Tuning an antibody Fv against TusB

The target is TusB, a small protein of the bacterial sulfur relay that helps make 5-methylaminomethyl-2-thiouridine in tRNA. The site spans several helices and their adjoining loops, and offers nonpolar patches, charged side chains and exposed backbone.

Target sequence: MLHIIKSEAGFQQAKTYLKKGDDVLFVESACYLAMSVDTTQEWQCYFLEQDMDARGLVTEGRKSLQVTDFKGFVELTERHIASTTWD

Starting binder: VH: EVQLVQSGAEVKKPGASVKVSCKASGYTFTKLGIHWVRQAPGQGLEWIGGIFIVDDITKYRQKFQGRVTMTADTSTSTVYMELSSLRSEDTAVYYCARLGLDESGRTFILVLKVWGQGTLVTVSS VL: DVQVTQSPSSLSASVGDRVTITCRSSQSEDDEFLIPPISWYLHKPGKAPQLLIYEASNRASGVPDRFSGSGSGTDFTLTISSLQPEDFATYYCMQKLLMRFTFGQGTKVEIK

Structure prediction before any mutation:
């Protein structure tokens, strides 16, 4: 399943539903989670480049962060039968 | 040359409020948050809270919740921190700080690197 | 809120001494999805705090090689390999969790 996280509150609601094989995409203000998220989870996490750039967030301080553009977002939606948005 | 320039020292009585300004220059103001940290005499550094300007999100340390308000004015690239119901223990030097940028303009998102000069707020009867 | 405890609260040392400061985090056990990174700051009277170490072990730009950081989990260490006169200061560890920061209480380093 693809989980689209739009805020810190959305992440707090989503985290008990995240499972092995899921992809998690952080967008909008959820991009601030790039400062603290543990990327060694059984699920893969991605941060939307446009939203990172708008907030002045870059991956250099945390090289394990995966940043994706809109094309990569489309690819994530295509890999999964279903998606859920958490706000 | 990113700079944070704060307003001058203030003397207040208990029960009053204080509003400290922090003017930012040398970067796109709406990027990155501005945080406030204080140091009371003989005490350590204490994080008060931060404002994330693009999202208009504020986060406050629990002990300040209800007494502190942080705002931003994008037209002047200035952040304000207002602390109300002042007590003598609020006497401190107040700093604004921003997440760091390296020399290429990329951000070290994990750290407060750029600091203002500090504003002394004295609360006395 | 995460609590961060430094040890010792103060120390006196001579120029050239090796100095070690420790930092212990209460780390939230309720959030297995977050890694709270540790950084170290130097603070001198009348000046703004200065970043020394970020992400536990990376020196910030312009920080001398005598400063090093180490540790993982809840226990972290700042080491000054050969104390210099300019290293008289108070040192703070800082933990960032989500969009919030927590400083340790500080370690005052006094030069004999």
């Amino acid at each position: 399943m693809l989980h689209i996280i739009k805020s810190e509150a959305g992440f707090q609601q989503a985290k008990t539903y995240l499972k092995k094989g899921d992809d998690v995409l952080f967008v909008e203000s959820a991009c601030y989670l790039a400062m603290s998220v543990d990327t060694t989870q059984e699920w893969q996490c991605y941060f939307l480049e446009q939203d990172m750039d708008a907030r002045g967030l870059v991956t250099e301080g945390r090289k394990s962060l995966q940043v994706t553009d809109f094309k990569g977002f489309v690819e994530l939606t295509e890999r999964h039968i279903a998606s859920t948005t958490w706000d | 040359e990113v700079q944070l320039v704060q307003s001058g020292a203030e003397v207040k009585k208990p029960g009053a409020s204080v509003k400290v300004s922090c003017k930012a220059s040398g970067y796109t103001f709406t990027k990155l948050g501005i945080h406030w940290v204080r140091q009371a005499p003989g005490q350590g550094l204490e994080w008060i809270g931060g404002i994330f300007i693009v999202d208009d999100i504020t986060k406050y340390r629990q002990k300040f919740q209800g007494r502190v308000t942080m705002t931003a004015d994008t037209s002047t690239s200035t952040v304000y921190m207002e602390l109300s119901s002042l007590r003598s223990e609020d006497t401190a030097v107040y700093y604004c700080a921003r997440l760091g940028l390296d020399e290429s303009g990329r951000t070290f998102i994990l750290v407060l690197k750029v600091w203002g000069q500090g504003t002394l707020v004295t609360v006395s009867s | 809120d995460v609590q961060v405890t430094q040890s010792p609260s103060s120390l006196s040392a001579s120029v050239g001494d090796r100095v070690t400061i420790t930092c212990r985090s209460s780390q939230s056990e309720d959030d297995e999805f977050l890694i709270p990174p540790i950084s170290w700051y130097l603070h001198k009277p009348g000046k703004a705090p200065q970043l020394l170490i970020y992400e536990a072990s990376n020196r910030a730009s312009g920080v001398p090689d005598r400063f090093s950081g180490s540790g993982s989990g809840t226990d972290f260490t700042l080491t000054i390999s050969s104390l210099q006169p300019e290293d008289f200061a108070t040192y703070y560890c800082m933990q960032k969790l989500l969009m919030r920061f927590t400083f340790g209480q500080g370690t005052k380093v006094e030069i004999k």

Every structure here is modeled, and every outcome is a prediction drawn from those models rather than a measurement. Numbering runs sequentially along each chain, following no antibody scheme. Binder residues are marked heavy or light, and all others belong to the target.

At the start, the first two heavy-chain loops gather around target Y32 and R55, while heavy L110 rests on M35. The first light-chain loop covers F11 and K15 and pairs with the backbone of S36 and D38. Heavy K59 and light R100 form salt bridges with E8. Each step edits the template, meaning the best design so far, and is judged against it.

Step 1. The edits are heavy K31N, heavy T107W and heavy L110Q. The lysine hydrogen-bonds to the D53 backbone and lies against R55 and G56, the threonine grazes G56 and V58, and the leucine covers M35. Upon these edits, the complex is predicted to form far less readily, so the template stays. No reliable pose emerges. Lost lysine contacts, tryptophan's bulk or a polar group beside M35 could each be responsible.

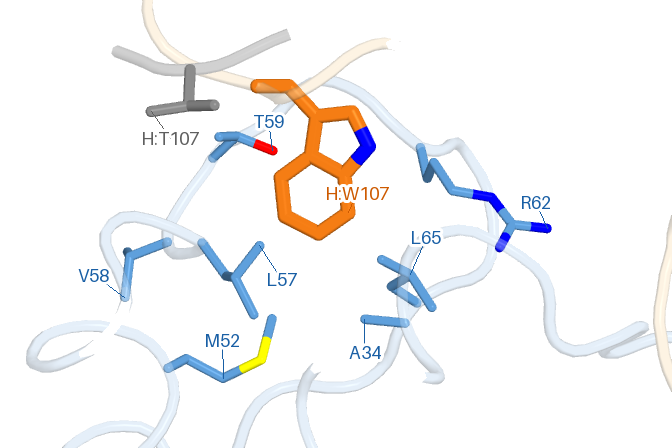
Heavy T107W near target L57, V58, T59 and R62, with the old side chain gray, the new one orange and target residues blue. Only one of the repeated predictions is pictured each time, with dashes for its possible hydrogen bonds; some don't hold up in repeat predictions, and the text doesn't count them.

Step 2. Heavy F52Y alters a ring resting on target Y32, and light K96Y replaces a lysine lying against M35. Predicted binding after these edits is far stronger, and both enter the template. Heavy Y52 keeps its partner, while light Y96 only brushes Y32 and S36. Elsewhere, heavy R106 and heavy T107 gain hydrogen bonds to the backbone of E60 and G61, respectively. Removing a charge beside nonpolar M35 may help the third heavy-chain loop settle, but neither edit can be credited alone.

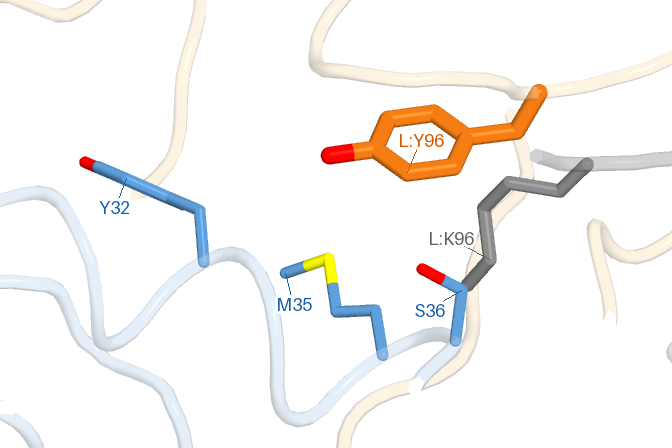
Light K96Y beside target Y32, M35 and S36.

Step 3. Heavy D55Y accompanies light F33K. The aspartate touches S29, hydrogen-bonds to Y32 and forms a salt bridge with R55; the phenylalanine nestles among F11, K15, Q41 and W43. As modeled, the pair appears to impair binding severely and is dropped. The binder cannot be placed with confidence. Plausibly both edits hurt, since one removes a charge pair and the other puts a positive charge near K15.

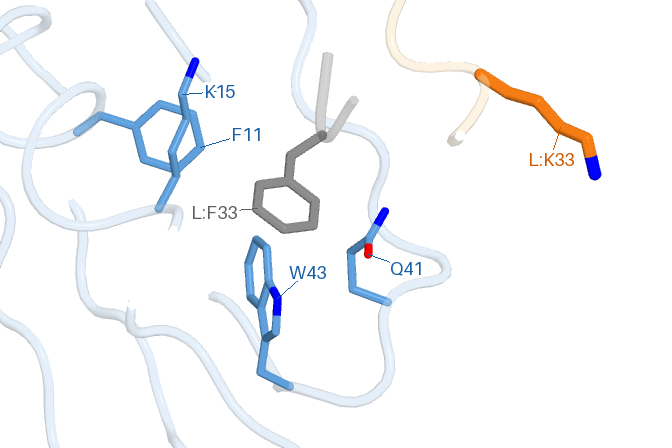
Light F33K, overlaid on the template's pose, among target F11, K15, Q41 and W43.

Step 4. Heavy D55Y again replaces the partner of S29, Y32 and R55, now alongside light Y96L, where the tyrosine skims Y32 and S36. The predicted outcome is a greatly destabilized complex, and the template stands. There is no trustworthy pose to inspect. Suspicion falls on the edit shared with step 3, although neither step isolates it.

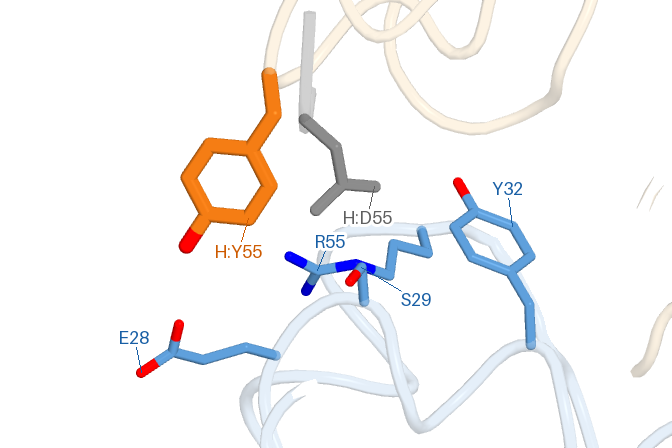
Heavy D55Y, overlaid on the template's pose, near target E28, S29, Y32 and R55.

Step 5. Heavy D55S, alone, sets a small neutral side chain where the aspartate meets S29, Y32 and R55. This variant is predicted to engage the target far less strongly than the template does, and is set aside. Its pose is again uncertain. Serine is unlikely to crowd anything, so the loss probably reflects the missing carboxylate, which can accept a hydrogen bond and pair with arginine at once.

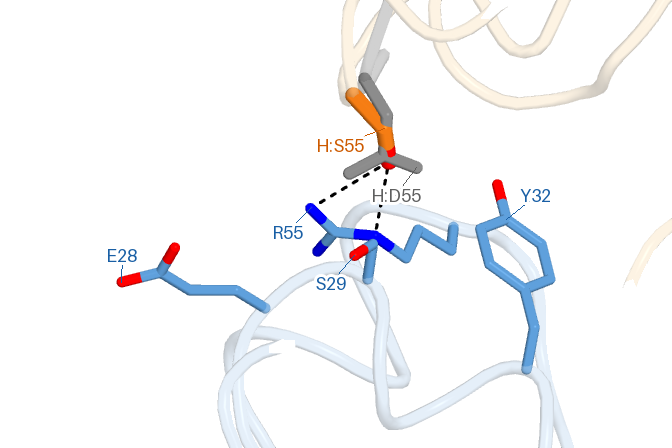
Heavy D55S with target E28, S29, Y32 and R55.

Step 6. The edits are heavy V111G, light F33Y and light L98P. The valine has no lasting target contact, the phenylalanine sits among F11, K15, Q41 and W43, and the leucine touches E8. Computed binding strength seems about level with the template, which is retained. Light Y33 adds a hydrogen bond to the K15 backbone but leaves Q41, light P98 touches E8 and L33, and light L34 loses F11. Gains and losses may cancel.

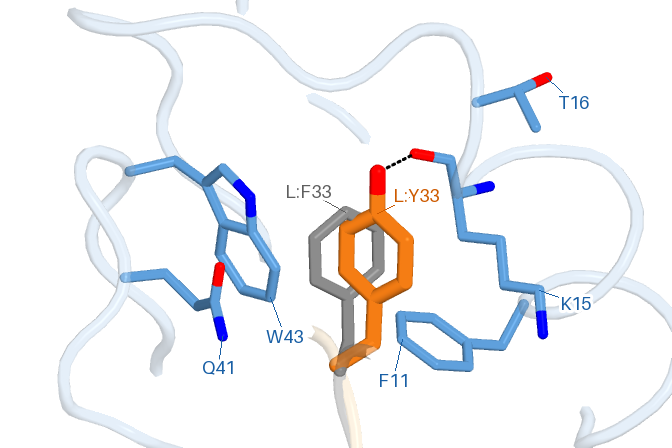
Light F33Y among target F11, K15, T16, Q41 and W43.

Step 7. Heavy F108I changes a residue that contacts A34, M35, L57, V58, T59 and L65, with backbone hydrogen bonds to V58 and R62. Upon this edit, the complex is expected to form far less readily, and the template is unchanged. Isoleucine keeps M35, L57, T59 and the V58 hydrogen bond but loses the rest. Being smaller and branched next to the backbone, it probably fits this nonpolar hollow poorly.

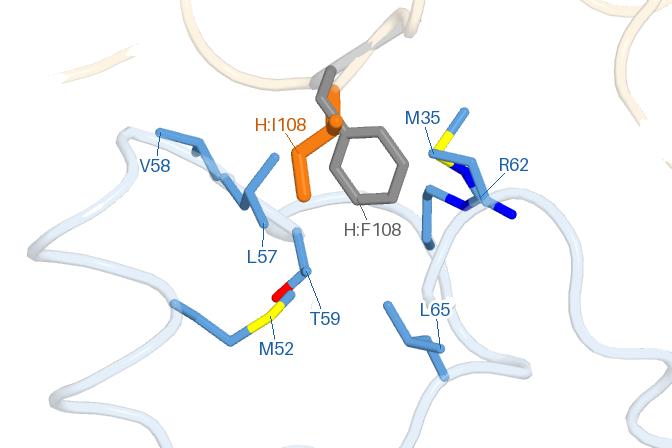
Heavy F108I near target M35, L57, V58, T59 and L65.

Step 8. Heavy L32S is paired with light L98K. The heavy-chain leucine lies against G56 and shares a backbone hydrogen bond with R55; the light-chain leucine touches E8. Modeled binding after these edits is weaker, so neither is kept. Heavy S32 has no stable contact, and neighboring heavy K31 lets go of D53 and R55. Light K98 touches E8 without forming a salt bridge. The heavy-chain leucine may brace its loop, though its role is not isolated.

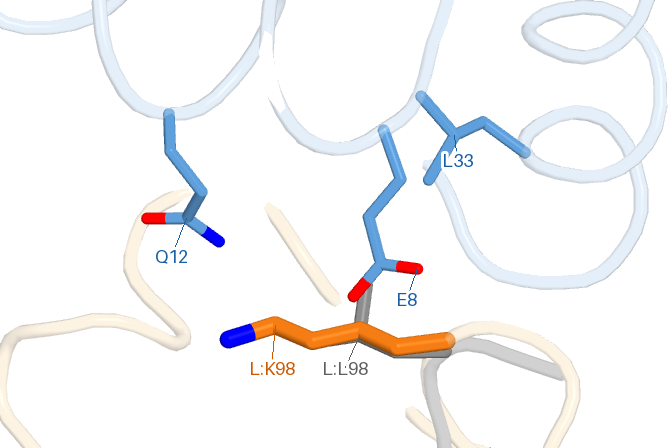
Light L98K beside target E8, Q12 and L33.

Step 9. Heavy F108I, at the ring lodged between M35 and L57, now comes with light L98W, at the leucine touching E8. The modeled combination appears to impair binding and is not carried forward. The tryptophan spreads over S7, E8, F11, A30 and L33, but heavy I108 shifts to G56, and the first heavy-chain loop loses its bonds to D53 and R55. The drop is milder than in step 7, suggesting that tryptophan partly compensates.

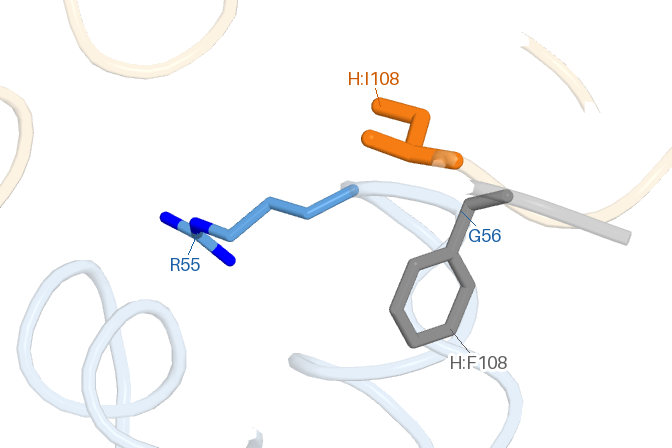
Heavy F108I near target R55 and G56, with the template overlaid on the variant's pose.

Step 10. Heavy D55E lengthens the acid facing S29, Y32 and R55 by one carbon. The computed outcome is a much less stable complex, so aspartate stays. Glutamate preserves the salt bridge but loses the hydrogen bond to Y32, while heavy L32 parts from R55 and G56. Charge alone thus seems insufficient: the carboxylate probably must sit at aspartate's reach to satisfy both partners without disturbing the neighboring loop.

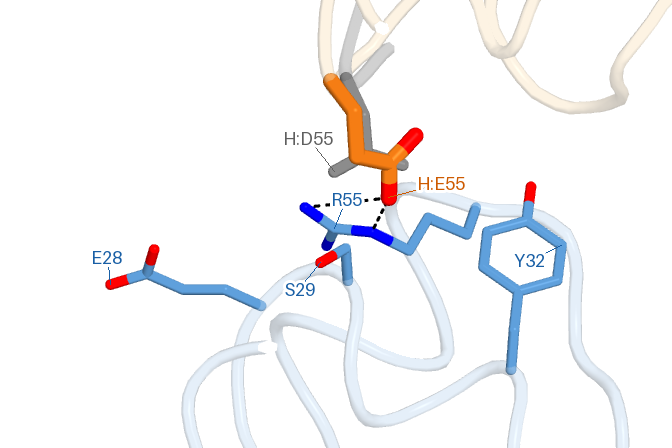
Heavy D55E facing target E28, S29, Y32 and R55.

Step 11. Light I35Y enlarges a residue that rests on D38 and pairs backbone to backbone with S36. The variant is predicted to engage the target about as strongly as the template does, and is not adopted. Tyrosine makes the same contacts. A backbone hydrogen bond needs no particular side chain, which may explain the tolerance.

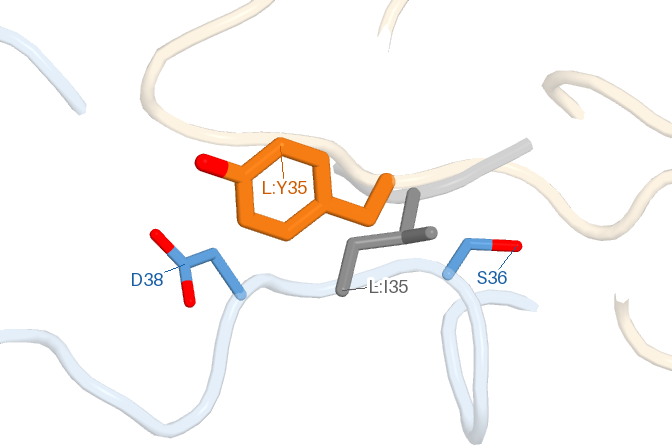
Light I35Y beside target S36 and D38.

Step 12. Light F33Y is made alone, at the ring surrounded by F11, K15, Q41 and W43. Predicted binding strength seems higher than for the template, and this variant takes its place. Tyrosine keeps F11, K15, Q41 and the backbone bond to D38, with no added hydrogen bond, so the contacts do not explain the gain. The companion edits in step 6 may have masked this benefit.

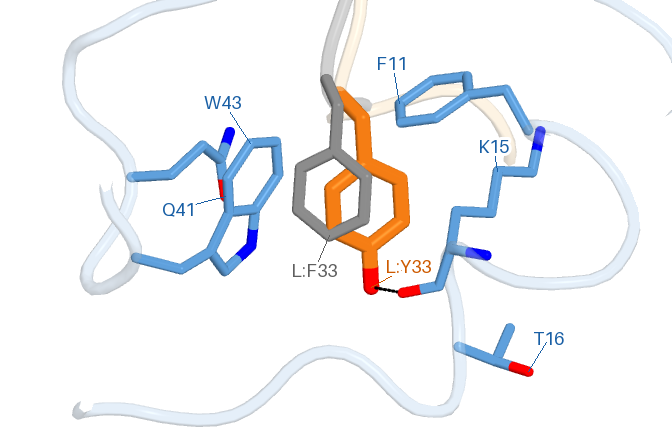
Light F33Y with target F11, K15, T16, Q41 and W43.

Step 13. The edits are heavy V54L, heavy F108L and light P37Y. The valine touches R55, the phenylalanine contacts A34, M35, L57 and T59, and the proline grazes M35 and S36. Upon these edits, the complex is predicted to form more readily, and all three join the template. Heavy L54 reaches A54 as well as R55, and light Y37 lies against M35 and hydrogen-bonds to its backbone. Heavy L108 covers less but holds M35 and the V58 backbone. Leucine, branching farther out, may fit better than isoleucine, or the other edits may cover its cost.

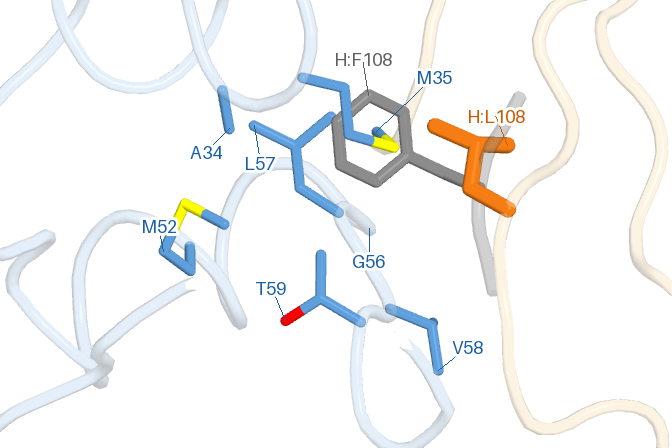
Heavy F108L near target A34, M35, L57, V58 and T59.

Step 14. Heavy V111A and light D30E alter two residues with no persistent target contact. Expected binding after these edits is about the same, and the template stands. Heavy A111 remains out of contact. The backbone of light E30 bonds to Q12 and K15, but light Y37 loses M35, so the loop seems to trade one attachment for another.

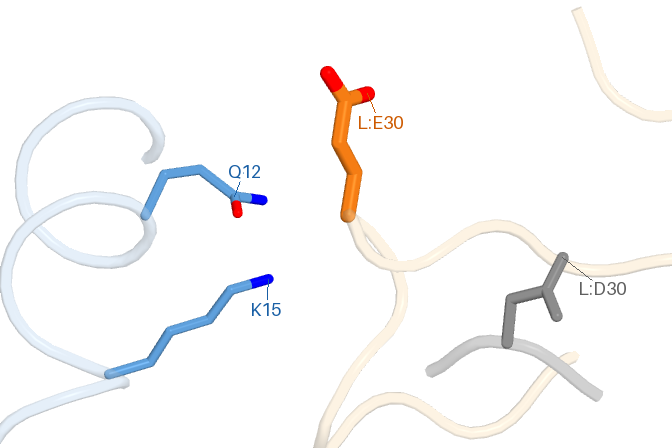
Light D30E near target Q12 and K15, with the template overlaid on the variant's pose.

Step 15. Heavy T107V comes with light Y96L. The threonine hydrogen-bonds to the G61 backbone and touches R62, while the tyrosine brushes Y32 and S36. In the model, the pair appears to leave binding essentially unaffected, and is not kept. Valine, lacking a hydroxyl, loses the bond, while light L96 settles against M35, perhaps in compensation. Leucine's acceptability here further implicates heavy D55Y in step 4.

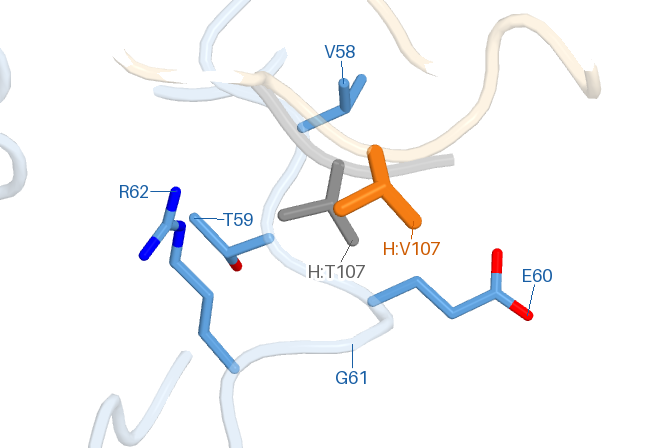
Heavy T107V along target V58, T59, E60, G61 and R62.

Step 16. Light E55D shortens an acid that forms a salt bridge with R62. The predicted outcome is a complex of similar stability, so the template keeps glutamate. Aspartate makes the same bridge. In contrast to step 10, length seems to matter little, possibly because this flexible arginine can adjust to either acid.

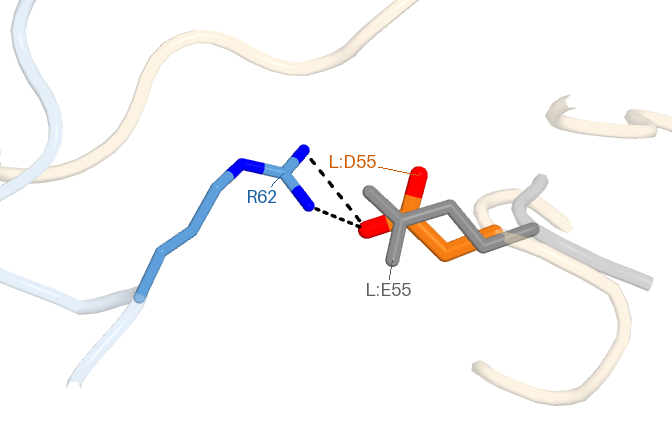
Light E55D opposite target R62.

Step 17. The edits are heavy R106S, heavy T107D and light E55D. The arginine holds E60 by a salt bridge and a backbone bond, the threonine meets G61 and R62, and the glutamate pairs with R62. The variant is expected to engage the target about as strongly as the template, which stays. Heavy S106 keeps the backbone bond, and heavy D107 hydrogen-bonds to the backbone of E60, G61 and R62. Those bonds may offset the loss of both salt bridges.

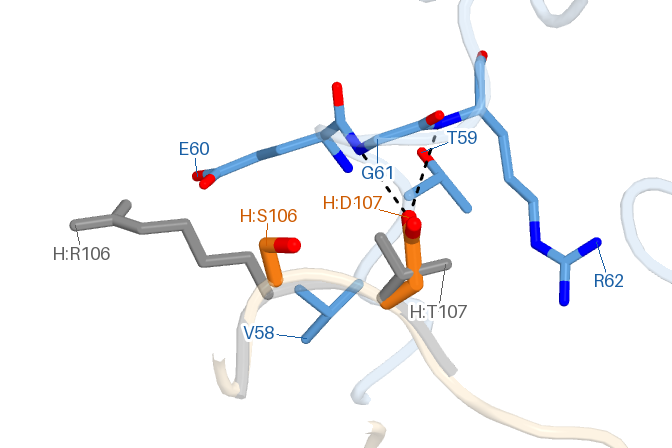
Heavy T107D and heavy R106S along target V58, T59, E60, G61 and R62.

The best design overall is the template from step 13, predicted to bind far more strongly than the start. It carries heavy F52Y, heavy V54L, heavy F108L, light F33Y, light P37Y and light K96Y, and its interface is modeled with confidence.

Final binder: VH: EVQLVQSGAEVKKPGASVKVSCKASGYTFTKLGIHWVRQAPGQGLEWIGGIYILDDITKYRQKFQGRVTMTADTSTSTVYMELSSLRSEDTAVYYCARLGLDESGRTLILVLKVWGQGTLVTVSS VL: DVQVTQSPSSLSASVGDRVTITCRSSQSEDDEYLIPYISWYLHKPGKAPQLLIYEASNRASGVPDRFSGSGSGTDFTLTISSLQPEDFATYYCMQYLLMRFTFGQGTKVEIK

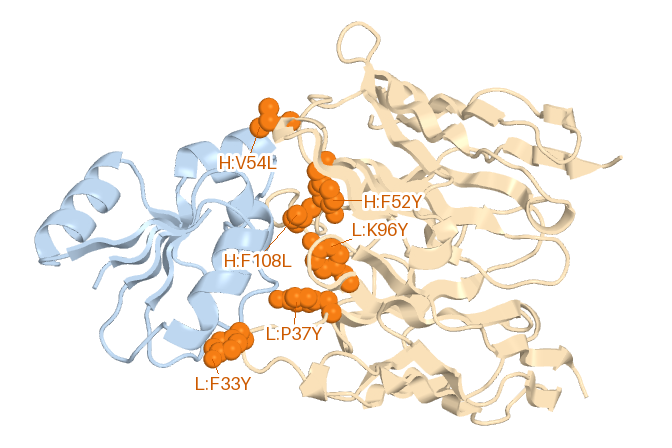
The final complex, with the target pale blue, the binder pale orange and side chains that differ from the start as orange spheres.

The predictions most clearly favor aspartate at heavy 55, joining target Y32 and R55. Around it, the best design keeps heavy K31 and heavy L32 against the stretch from D53 to G56. At light 33 the models favor an aromatic ring beside F11 and K15, with tyrosine ahead of phenylalanine. Near M35 they favor uncharged side chains with ample nonpolar surface: phenylalanine or leucine at heavy 108, leucine at heavy 110, tyrosine at light 37, and tyrosine or leucine at light 96. Most of these preferences, like those for heavy Y52 and heavy L54, rest on combined edits.

There is more freedom at light 35 and heavy 106, which bond through their backbones, and either acid serves at light 55. The predictions argue against lengthening or neutralizing heavy D55 and against isoleucine at heavy 108. Less certainly, they also disfavor lysine at light 33 and polar replacements for the leucines at heavy 32 and heavy 110.